# Nanobody replacements against acetolactate synthase 3 regulatory subunit domain protein

The target is the acetolactate synthase 3 regulatory subunit domain protein from Chromatiales.

Target sequence: MNHTLRMTIQKVEGAIIRLLGLIERRGFSVTGMNAHADEAAQRVEITVHVNSSGRSIETLAKQIEKLYDVHSVACLTAAEPRPVLKESVAC

Starting nanobody, numbered sequentially along the chain: QVQLVESGGGLVQAGDSLRLSCAASGRTDSIPAMAWFRQAPGKEREFVAAIKLISGSTYYADSVRGRFTISKDNAKNTVNLRMNSLKSEDTAIYYCAARDVYGNPNYNSESSYKYWGQGTQVTVSS

Computed backbone of the complex, before any changes:
Amino acid sequence: MNHTLRMTIQKVEGAIIRLLGLIERRGFSVTGMNAHADEAAQRVEITVHVNSSGRSIETLAKQIEKLYDVHSVACLTAAEPRPVLKESVAC
Amino acid sequence: QVQLVESGGGLVQAGDSLRLSCAASGRTDSIPAMAWFRQAPGKEREFVAAIKLISGSTYYADSVRGRFTISKDNAKNTVNLRMNSLKSEDTAIYYCAARDVYGNPNYNSESSYKYWGQGTQVTVSS
Repeated sequence: MNHTLRMTIQKVEGAIIRLLGLIERRGFSVTGMNAHADEAAQRVEITVHVNSSGRSIETLAKQIEKLYDVHSVACLTAAEPRPVLKESVAC
Repeated sequence: QVQLVESGGGLVQAGDSLRLSCAASGRTDSIPAMAWFRQAPGKEREFVAAIKLISGSTYYADSVRGRFTISKDNAKNTVNLRMNSLKSEDTAIYYCAARDVYGNPNYNSESSYKYWGQGTQVTVSS
């Protein structure tokens, strides 16, 4: 079953990895993500798409909300696409 | 895209209780928290209480702690404020507000709240 989590987290070293680590340790597969840093606010706006085998997304969202790097969590029943801005760099 | 409608305001005597309700509609699945603010005549709007919609964690201004209780309905689209031991100082227009997930996370700041109701009057006579 597929779900979308929208989150705002502190822009600090390790915050994204701690978030993703919790998601995977709880048995959800990350199938996509977008992150955008708000440099003025020192926050990261992050969207994570997850797949589960019948695990409760509400329980995961509660656990994420308890992470001290995480400011806000909302769980979306229908993902609203955010524009993905990618810079292509030739090496 | 989110609409908030307050109800339950009115005229009461000091010491009475009153229950305010706020119904949220529209795209409410991006709302991590809701709050009540109030504005007394001639004063700035002030924070009263907030609740996180996922965990149910609550926050209160010192002036109402122990007297007011914020709660959420099982439907999670309705937030209530039970106001006990009302005082004349509690007379104000009470506003329901909701945060966007990407907004300022400070629960007691007006700037954290993107959506606002029209307000409901609470008048406490002595």

Every structure and every binding outcome described here was computed by a model; none was measured.

## 1. Ser30Asn and Arg99Glu

Ser30, in the binder's first CDR loop, made only slight contact with the target's Arg6 and Ala74. Arg99, in the third, hydrogen-bonded to the target's Ser72. Against the best design so far, here the starting one, the Ser30Asn and Arg99Glu variant was predicted to lose on affinity, and both replacements were dropped. The model gave no reliable placement for either new side chain. Losing the long, positive arginine may have cost the bond to Ser72, but the pair cannot be separated here.

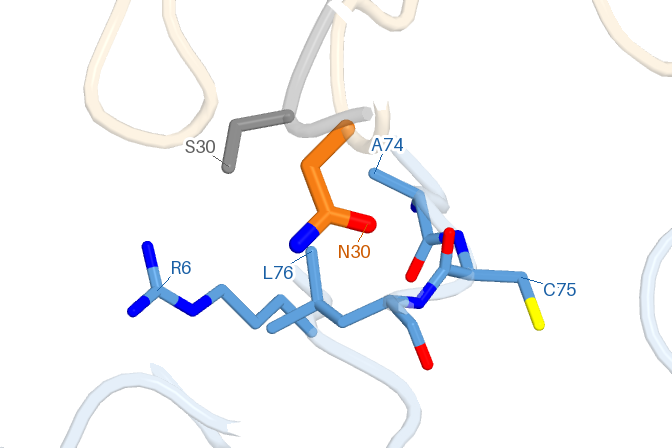
Ser30Asn modelled onto the earlier pose, near the target's Arg6, Ala74, Cys75 and Leu76 (old side chain gray, new one orange, target residues blue). The close-ups each come from a single predicted structure, whose polar contacts are dashed; the text goes by what most predictions agree on, which may be fewer bonds.

## 2. Ser55Arg

Ser55, in the second CDR loop, hydrogen-bonded to the target's Glu65 through both its backbone and its side chain. The Ser55Arg variant of the binder was predicted to lose affinity, so Ser55 stayed. No dependable position emerged for Arg55. Its charge is opposite to that of Glu65, which might have helped, but arginine is far larger than serine and probably did not fit the same close arrangement.

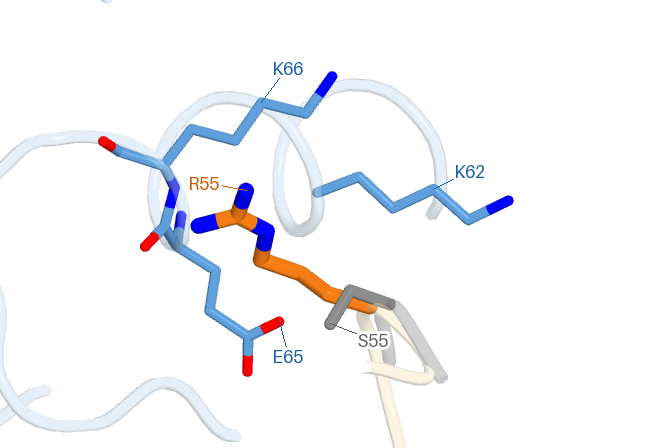
Ser55Arg modelled onto the earlier pose, with the target's Lys62, Glu65 and Lys66.

## 3. Ser30Met and Asn104Trp

Ser30 lay at the edge of the target's Arg6 and Ala74. Asn104, in the third CDR loop, was just within reach of the target's Arg43. Predicted consequence of Ser30Met and Asn104Trp: weakened binding. Neither was kept. The new side chains could not be placed with confidence. Both are bulkier and less polar than the ones they replaced, which may suit these lightly touched edges poorly.

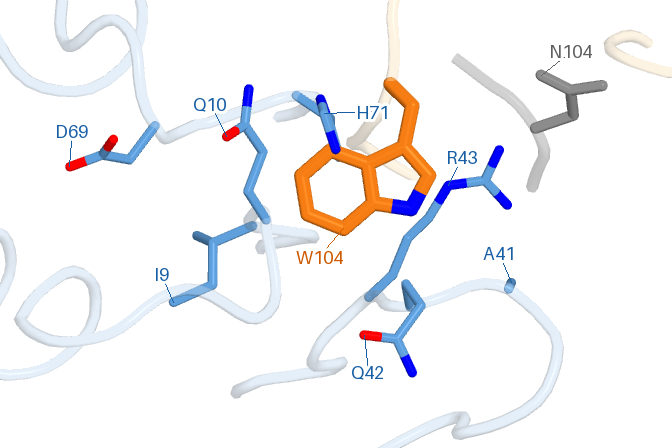
Asn104Trp modelled onto the earlier pose, with target residues including Arg43, Asp69 and His71.

## 4. Ser55Tyr and Tyr107Asn

Ser55 held the target's Glu65 by hydrogen bonds, while Tyr107, in the third CDR loop, had no lasting contact with the target. Against the best design so far, the Ser55Tyr and Tyr107Asn variant was predicted to lose on affinity, and the design was left unchanged. The model was unsure where either new residue sat. A bulky ring in place of the small Ser55 is a plausible cause, though Tyr107Asn may have contributed.

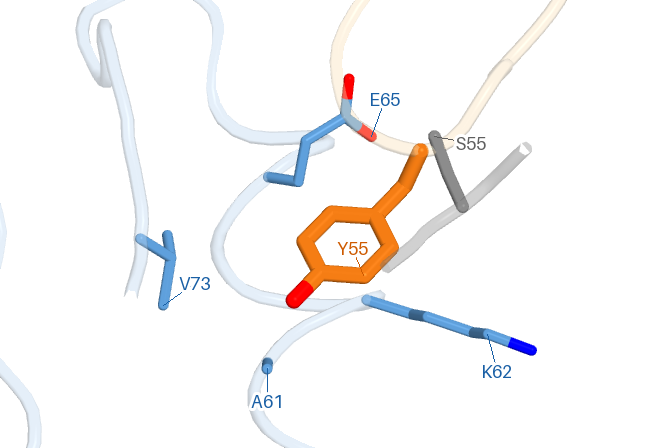
Ser55Tyr beside the target's Ala61, Lys62, Glu65 and Val73.

## 5. Ile54Glu and Tyr102Lys

Ile54, in the second CDR loop, packed against the target's Ala61, Lys62 and Val73. Tyr102, in the third, lay against the target's Glu45 and hydrogen-bonded to its Thr47. The Ile54Glu and Tyr102Lys variant of the binder was predicted to lose affinity, and both original residues were retained. No trustworthy contacts could be read for the new pair. Each replacement put a charge where a greasy or aromatic side chain had packed, a likely but unseparated cause.

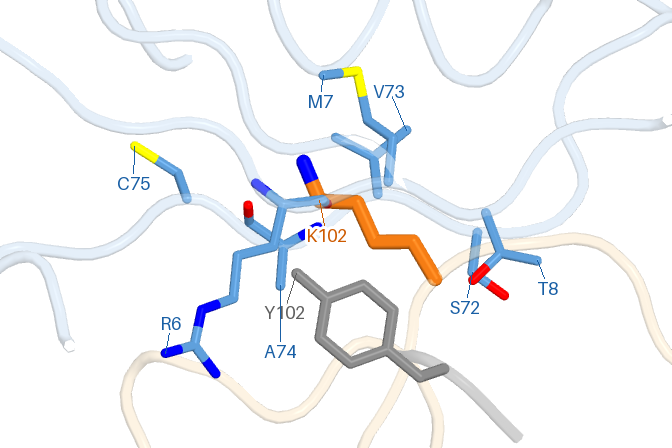
Tyr102Lys modelled onto the earlier pose, with target residues including Arg6, Met7, Thr8 and Ser72.

## 6. Arg99Ser

Arg99 hydrogen-bonded to the target's Ser72. Predicted consequence of Arg99Ser: weakened binding. Arg99 was kept. The pose of Ser99 was too uncertain to interpret. Serine can also form hydrogen bonds, but it is much shorter than arginine and may not have reached its partner.

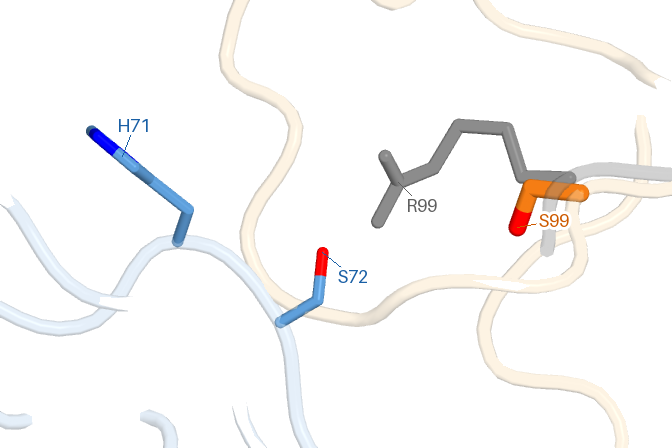
Arg99Ser modelled onto the earlier pose, with the target's His71 and Ser72.

## 7. Pro32Ser and Tyr102Gly

Pro32, in the first CDR loop, packed on the target's Ser72. Tyr102 covered the target's Glu45 and hydrogen-bonded to Thr47. Against the best design so far, the Pro32Ser and Tyr102Gly variant was predicted to lose on affinity, and neither replacement went forward. The model offered no clear new contacts. Glycine has no side chain with which to replace the tyrosine's packing, which probably mattered, although Pro32Ser changed at the same time.

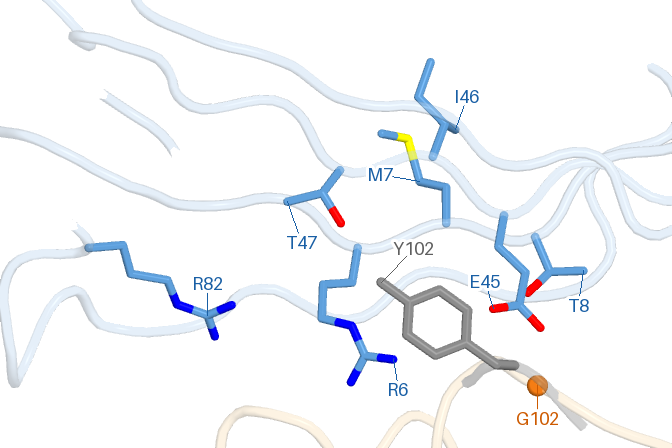
Tyr102Gly near target residues including Arg6, Met7, Glu45 and Thr47.

## 8. Ser55Glu and Pro105Met

Ser55 hydrogen-bonded to the target's Glu65, and Pro105, in the third CDR loop, packed against the target's His71. The Ser55Glu and Pro105Met variant of the binder was predicted to lose affinity, leaving the design as it was. Neither new side chain had a well-defined position. Glu55 would bring a second negative charge towards Glu65, a likely source of repulsion; the share due to Pro105Met is unknown.

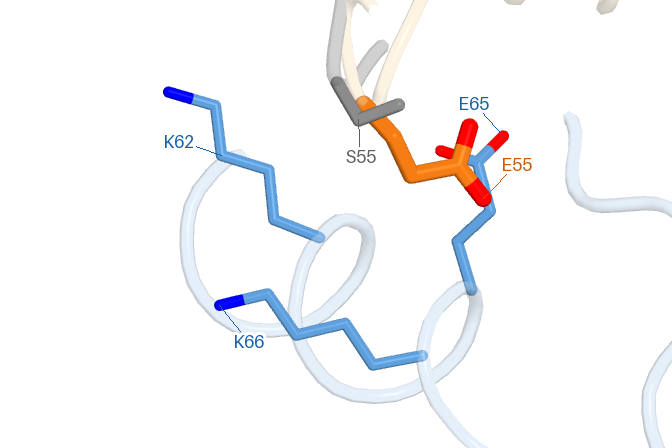
Ser55Glu modelled onto the earlier pose, with the target's Lys62, Glu65 and Lys66.

## 9. Ser55Thr and Val101Ile

Ser55 made its hydrogen bonds to the target's Glu65. Val101, in the third CDR loop, packed among the target's Arg6, Met7, Ser72, Val73 and Ala74, while its backbone hydrogen-bonded to Thr8. Predicted consequence of Ser55Thr and Val101Ile: weakened binding. Both were discarded. The model could not settle the new contacts. These are gentle changes that each add a little bulk, so tight packing at one or both sites is a possible explanation.

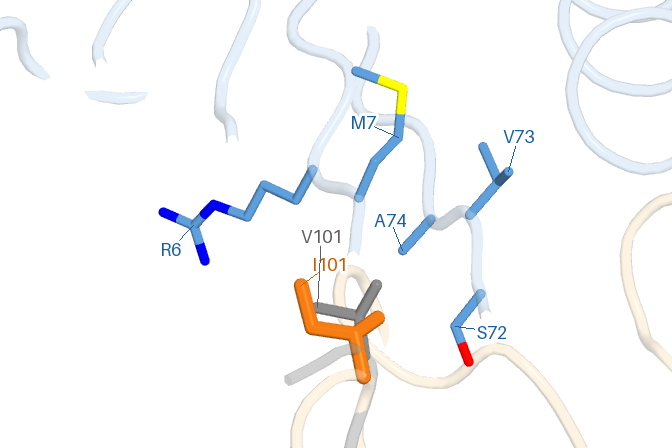
Val101Ile beside the target's Arg6, Met7, Ser72, Val73 and Ala74.

## 10. Gly103Asn

Gly103, in the third CDR loop, just brushed the target's Arg43. Against the best design so far, the Gly103Asn variant was predicted to lose on affinity, so the glycine stayed. Asn103 had no dependable pose. Glycine allows backbone shapes that other residues do not, and losing that freedom may have disturbed the loop.

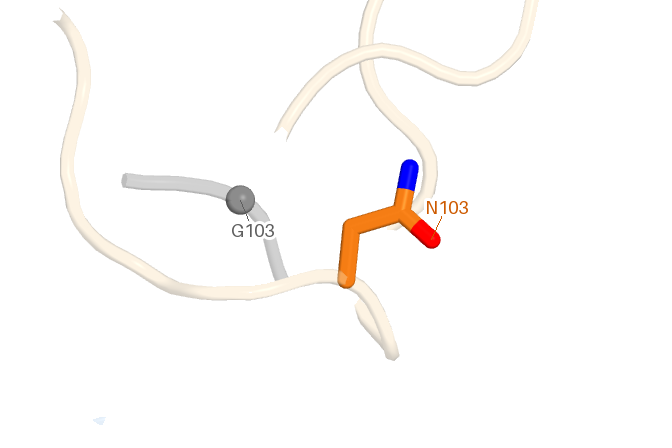
Gly103Asn, with no target residue close enough to be drawn.

## 11. Ile54Leu

Ile54 packed on the target's Ala61, Lys62 and Val73. The Ile54Leu variant of the binder was predicted to lose affinity, and Ile54 was retained. Where Leu54 would rest remained unclear. Leucine is as greasy as isoleucine and the same size, but branches differently, so shape may matter here as well as greasiness.

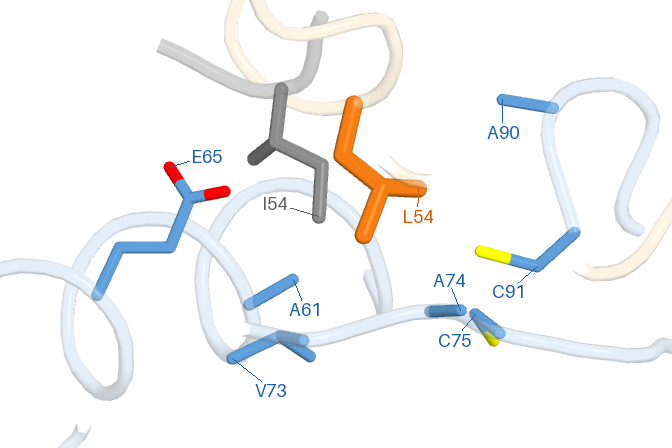
Ile54Leu near target residues including Ala61, Glu65, Val73 and Ala74.

## 12. Ser55Arg and Arg99Met

Ser55 hydrogen-bonded to the target's Glu65, and Arg99 to the target's Ser72. Predicted consequence of Ser55Arg and Arg99Met: weakened binding. Both original residues stayed. The model again lacked a firm pose for the new side chains. Ser55Arg had already been unfavorable alone, and methionine cannot replace arginine's polar, charged end, so either change could have contributed.

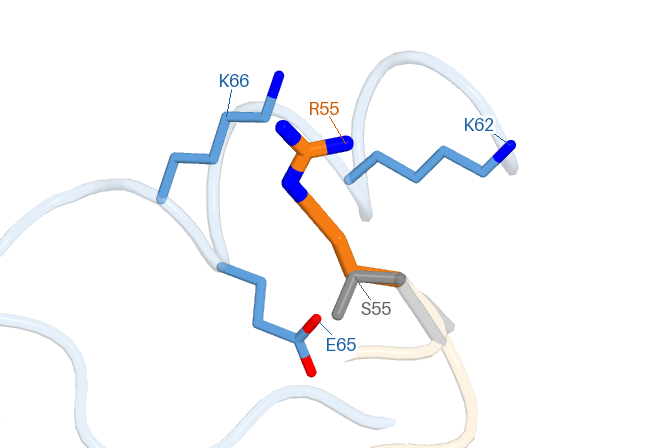
Ser55Arg modelled onto the earlier pose, with the target's Lys62, Glu65 and Lys66.

## 13. Ser30Asp

Ser30 sat lightly against the target's Arg6 and Ala74. Against the best design so far, the Ser30Asp variant was predicted to lose on affinity, and Ser30 was kept. Asp30 could not be placed reliably. A negative charge near Arg6 might have been expected to help, and the contacts do not explain why it did not.

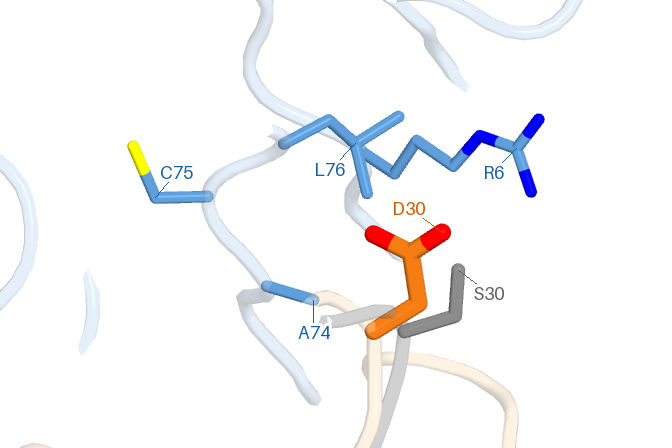
Ser30Asp modelled onto the earlier pose, with the target's Arg6, Ala74, Cys75 and Leu76.

## 14. Tyr102Phe

Tyr102 packed on the target's Glu45 and hydrogen-bonded to its Thr47. The Tyr102Phe variant of the binder was predicted to gain affinity, and Phe102 was carried forward. The new ring packed on the target's Arg6 and Met7 as well as Glu45, while the bond to Thr47 was gone. The wider packing of a less polar ring probably outweighed that loss.

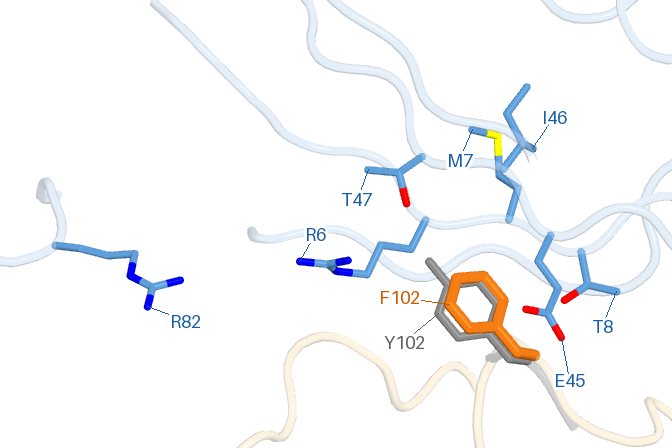
Tyr102Phe near target residues including Arg6, Met7, Glu45 and Thr47.

## 15. Ser30Thr and Tyr107Arg

Ser30 lightly touched the target's Arg6 and Ala74; Tyr107 had no steady target contact. Predicted consequence of Ser30Thr and Tyr107Arg: strengthened binding. Both joined the best design so far. Thr30 kept the same light touch, and Arg107 still had no steady partner, so the contacts do not explain the gain or show which replacement produced it.

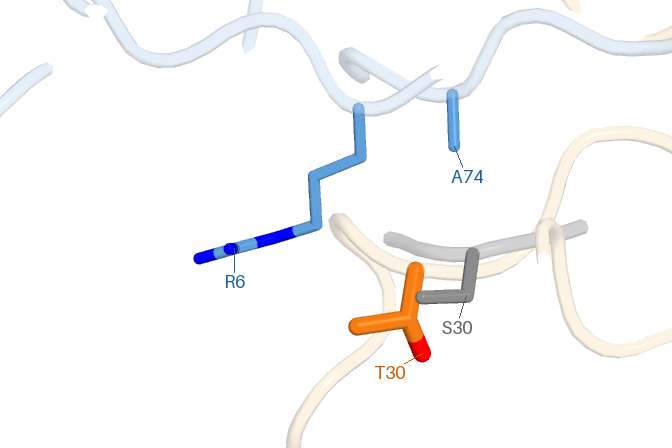
Ser30Thr beside the target's Arg6 and Ala74.

## 16. Thr28Ile and Asn104Asp

Thr28, in the first CDR loop, packed on the target's Leu76, and Asn104 lay at the edge of the target's Arg43. Against the best design so far, the Thr28Ile and Asn104Asp variant was predicted to win on affinity, and both replacements were carried forward. The contact partners were unchanged. Ile28 offers Leu76 a greasier surface, and Asp104 places a negative charge near the positive Arg43; either or both may have helped.

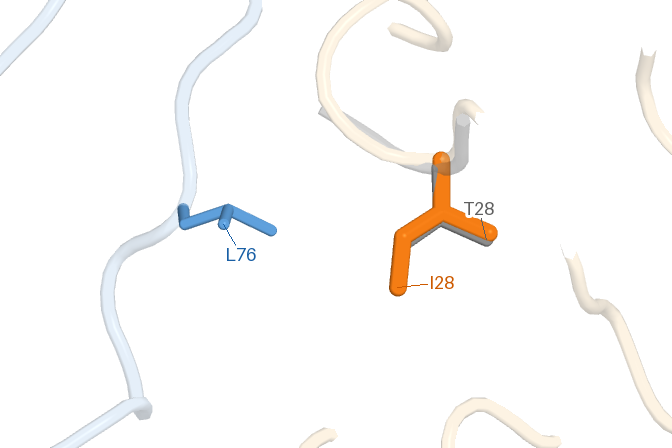
Thr28Ile beside the target's Leu76.

## 17. Pro32Val and Ile54Leu

Pro32 now packed on the target's Ser72 and Ala74, and Ile54 on its Ala61, Lys62 and Val73. The Pro32Val and Ile54Leu variant of the binder was predicted to lose affinity, and neither was kept. Val32 held the same partners, while Leu54 exchanged Val73 for Glu65. Elsewhere, the binder's Arg27 gained a salt bridge with the target's Glu80, and Asp29 gained hydrogen bonds to Thr77. However, Asp29 lost its salt bridge with Arg6, Ile28 its packing on Leu76, and Phe102 its contact with Met7. Those losses may have outweighed the gains.

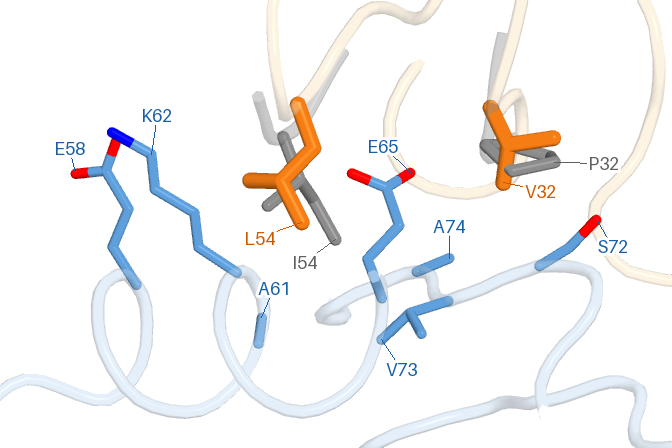
Pro32Val and Ile54Leu near target residues including Ala61, Lys62, Ser72 and Val73.

## 18. Asp29Ile and Ile54Phe

Asp29, in the first CDR loop, formed a salt bridge with the target's Arg6 and packed on Leu76. Ile54 packed on Ala61, Lys62 and Val73. Predicted consequence of Asp29Ile and Ile54Phe: greatly weakened binding. Both were rejected. The model had no firm pose for either new side chain. Isoleucine cannot form a salt bridge, a likely part of the loss, while the larger Phe54 may have added to it.

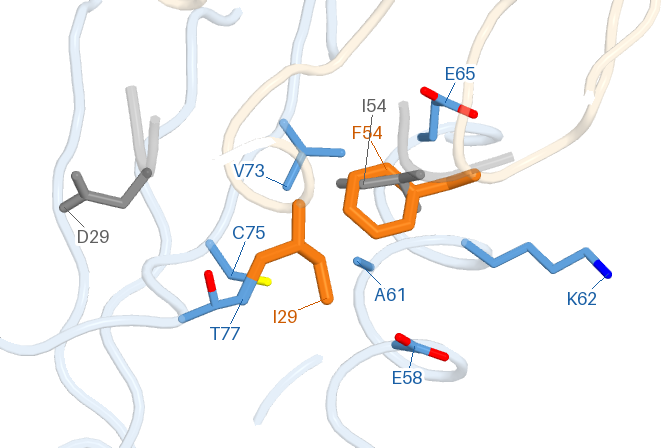
Asp29Ile and Ile54Phe near target residues including Ala61, Lys62, Val73 and Thr77.

## The best design overall

The best design overall was the one from trial 16, carrying Thr28Ile, Ser30Thr, Tyr102Phe, Asn104Asp and Tyr107Arg. It was predicted to bind far better than the start, with moderate confidence in its modelled interface.

Final nanobody: QVQLVESGGGLVQAGDSLRLSCAASGRIDTIPAMAWFRQAPGKEREFVAAIKLISGSTYYADSVRGRFTISKDNAKNTVNLRMNSLKSEDTAIYYCAARDVFGDPNRNSESSYKYWGQGTQVTVSS

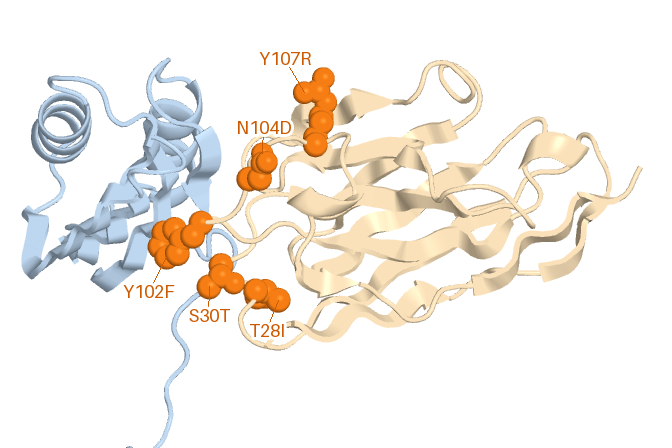
The whole final complex, with the target pale blue, the binder pale orange and the side chains that differ from the start shown as orange spheres.

## What this target wants from a binder

The predictions favor a compact, greasy third CDR loop against the target's strand residues. Position 102 wants an aromatic ring, with phenylalanine preferred to tyrosine; lysine and glycine fared worse, though only in paired trials. Val101 packs at the centre of this patch, and Val101Ile gave no benefit in its one, paired trial. Arg99 is best kept for its bond to Ser72, and Gly103 is best left alone.

In the second loop, position 54 favors isoleucine: leucine lost on its own, and glutamate and phenylalanine lost in pairs. Position 55 favors small serine beside Glu65. Every replacement there was larger and lost, whether charged, aromatic or merely threonine, although only arginine was tested alone.

In the first loop, the predictions favor keeping Asp29 opposite Arg6 and a greasy residue at 28 against Leu76. Position 30 accepted threonine, in a pair, but not aspartate alone. Pro32 and Pro105 are safest unchanged, though neither was tested alone. Aspartate at 104 and arginine at 107 came with gains, but their own contributions remain unproven.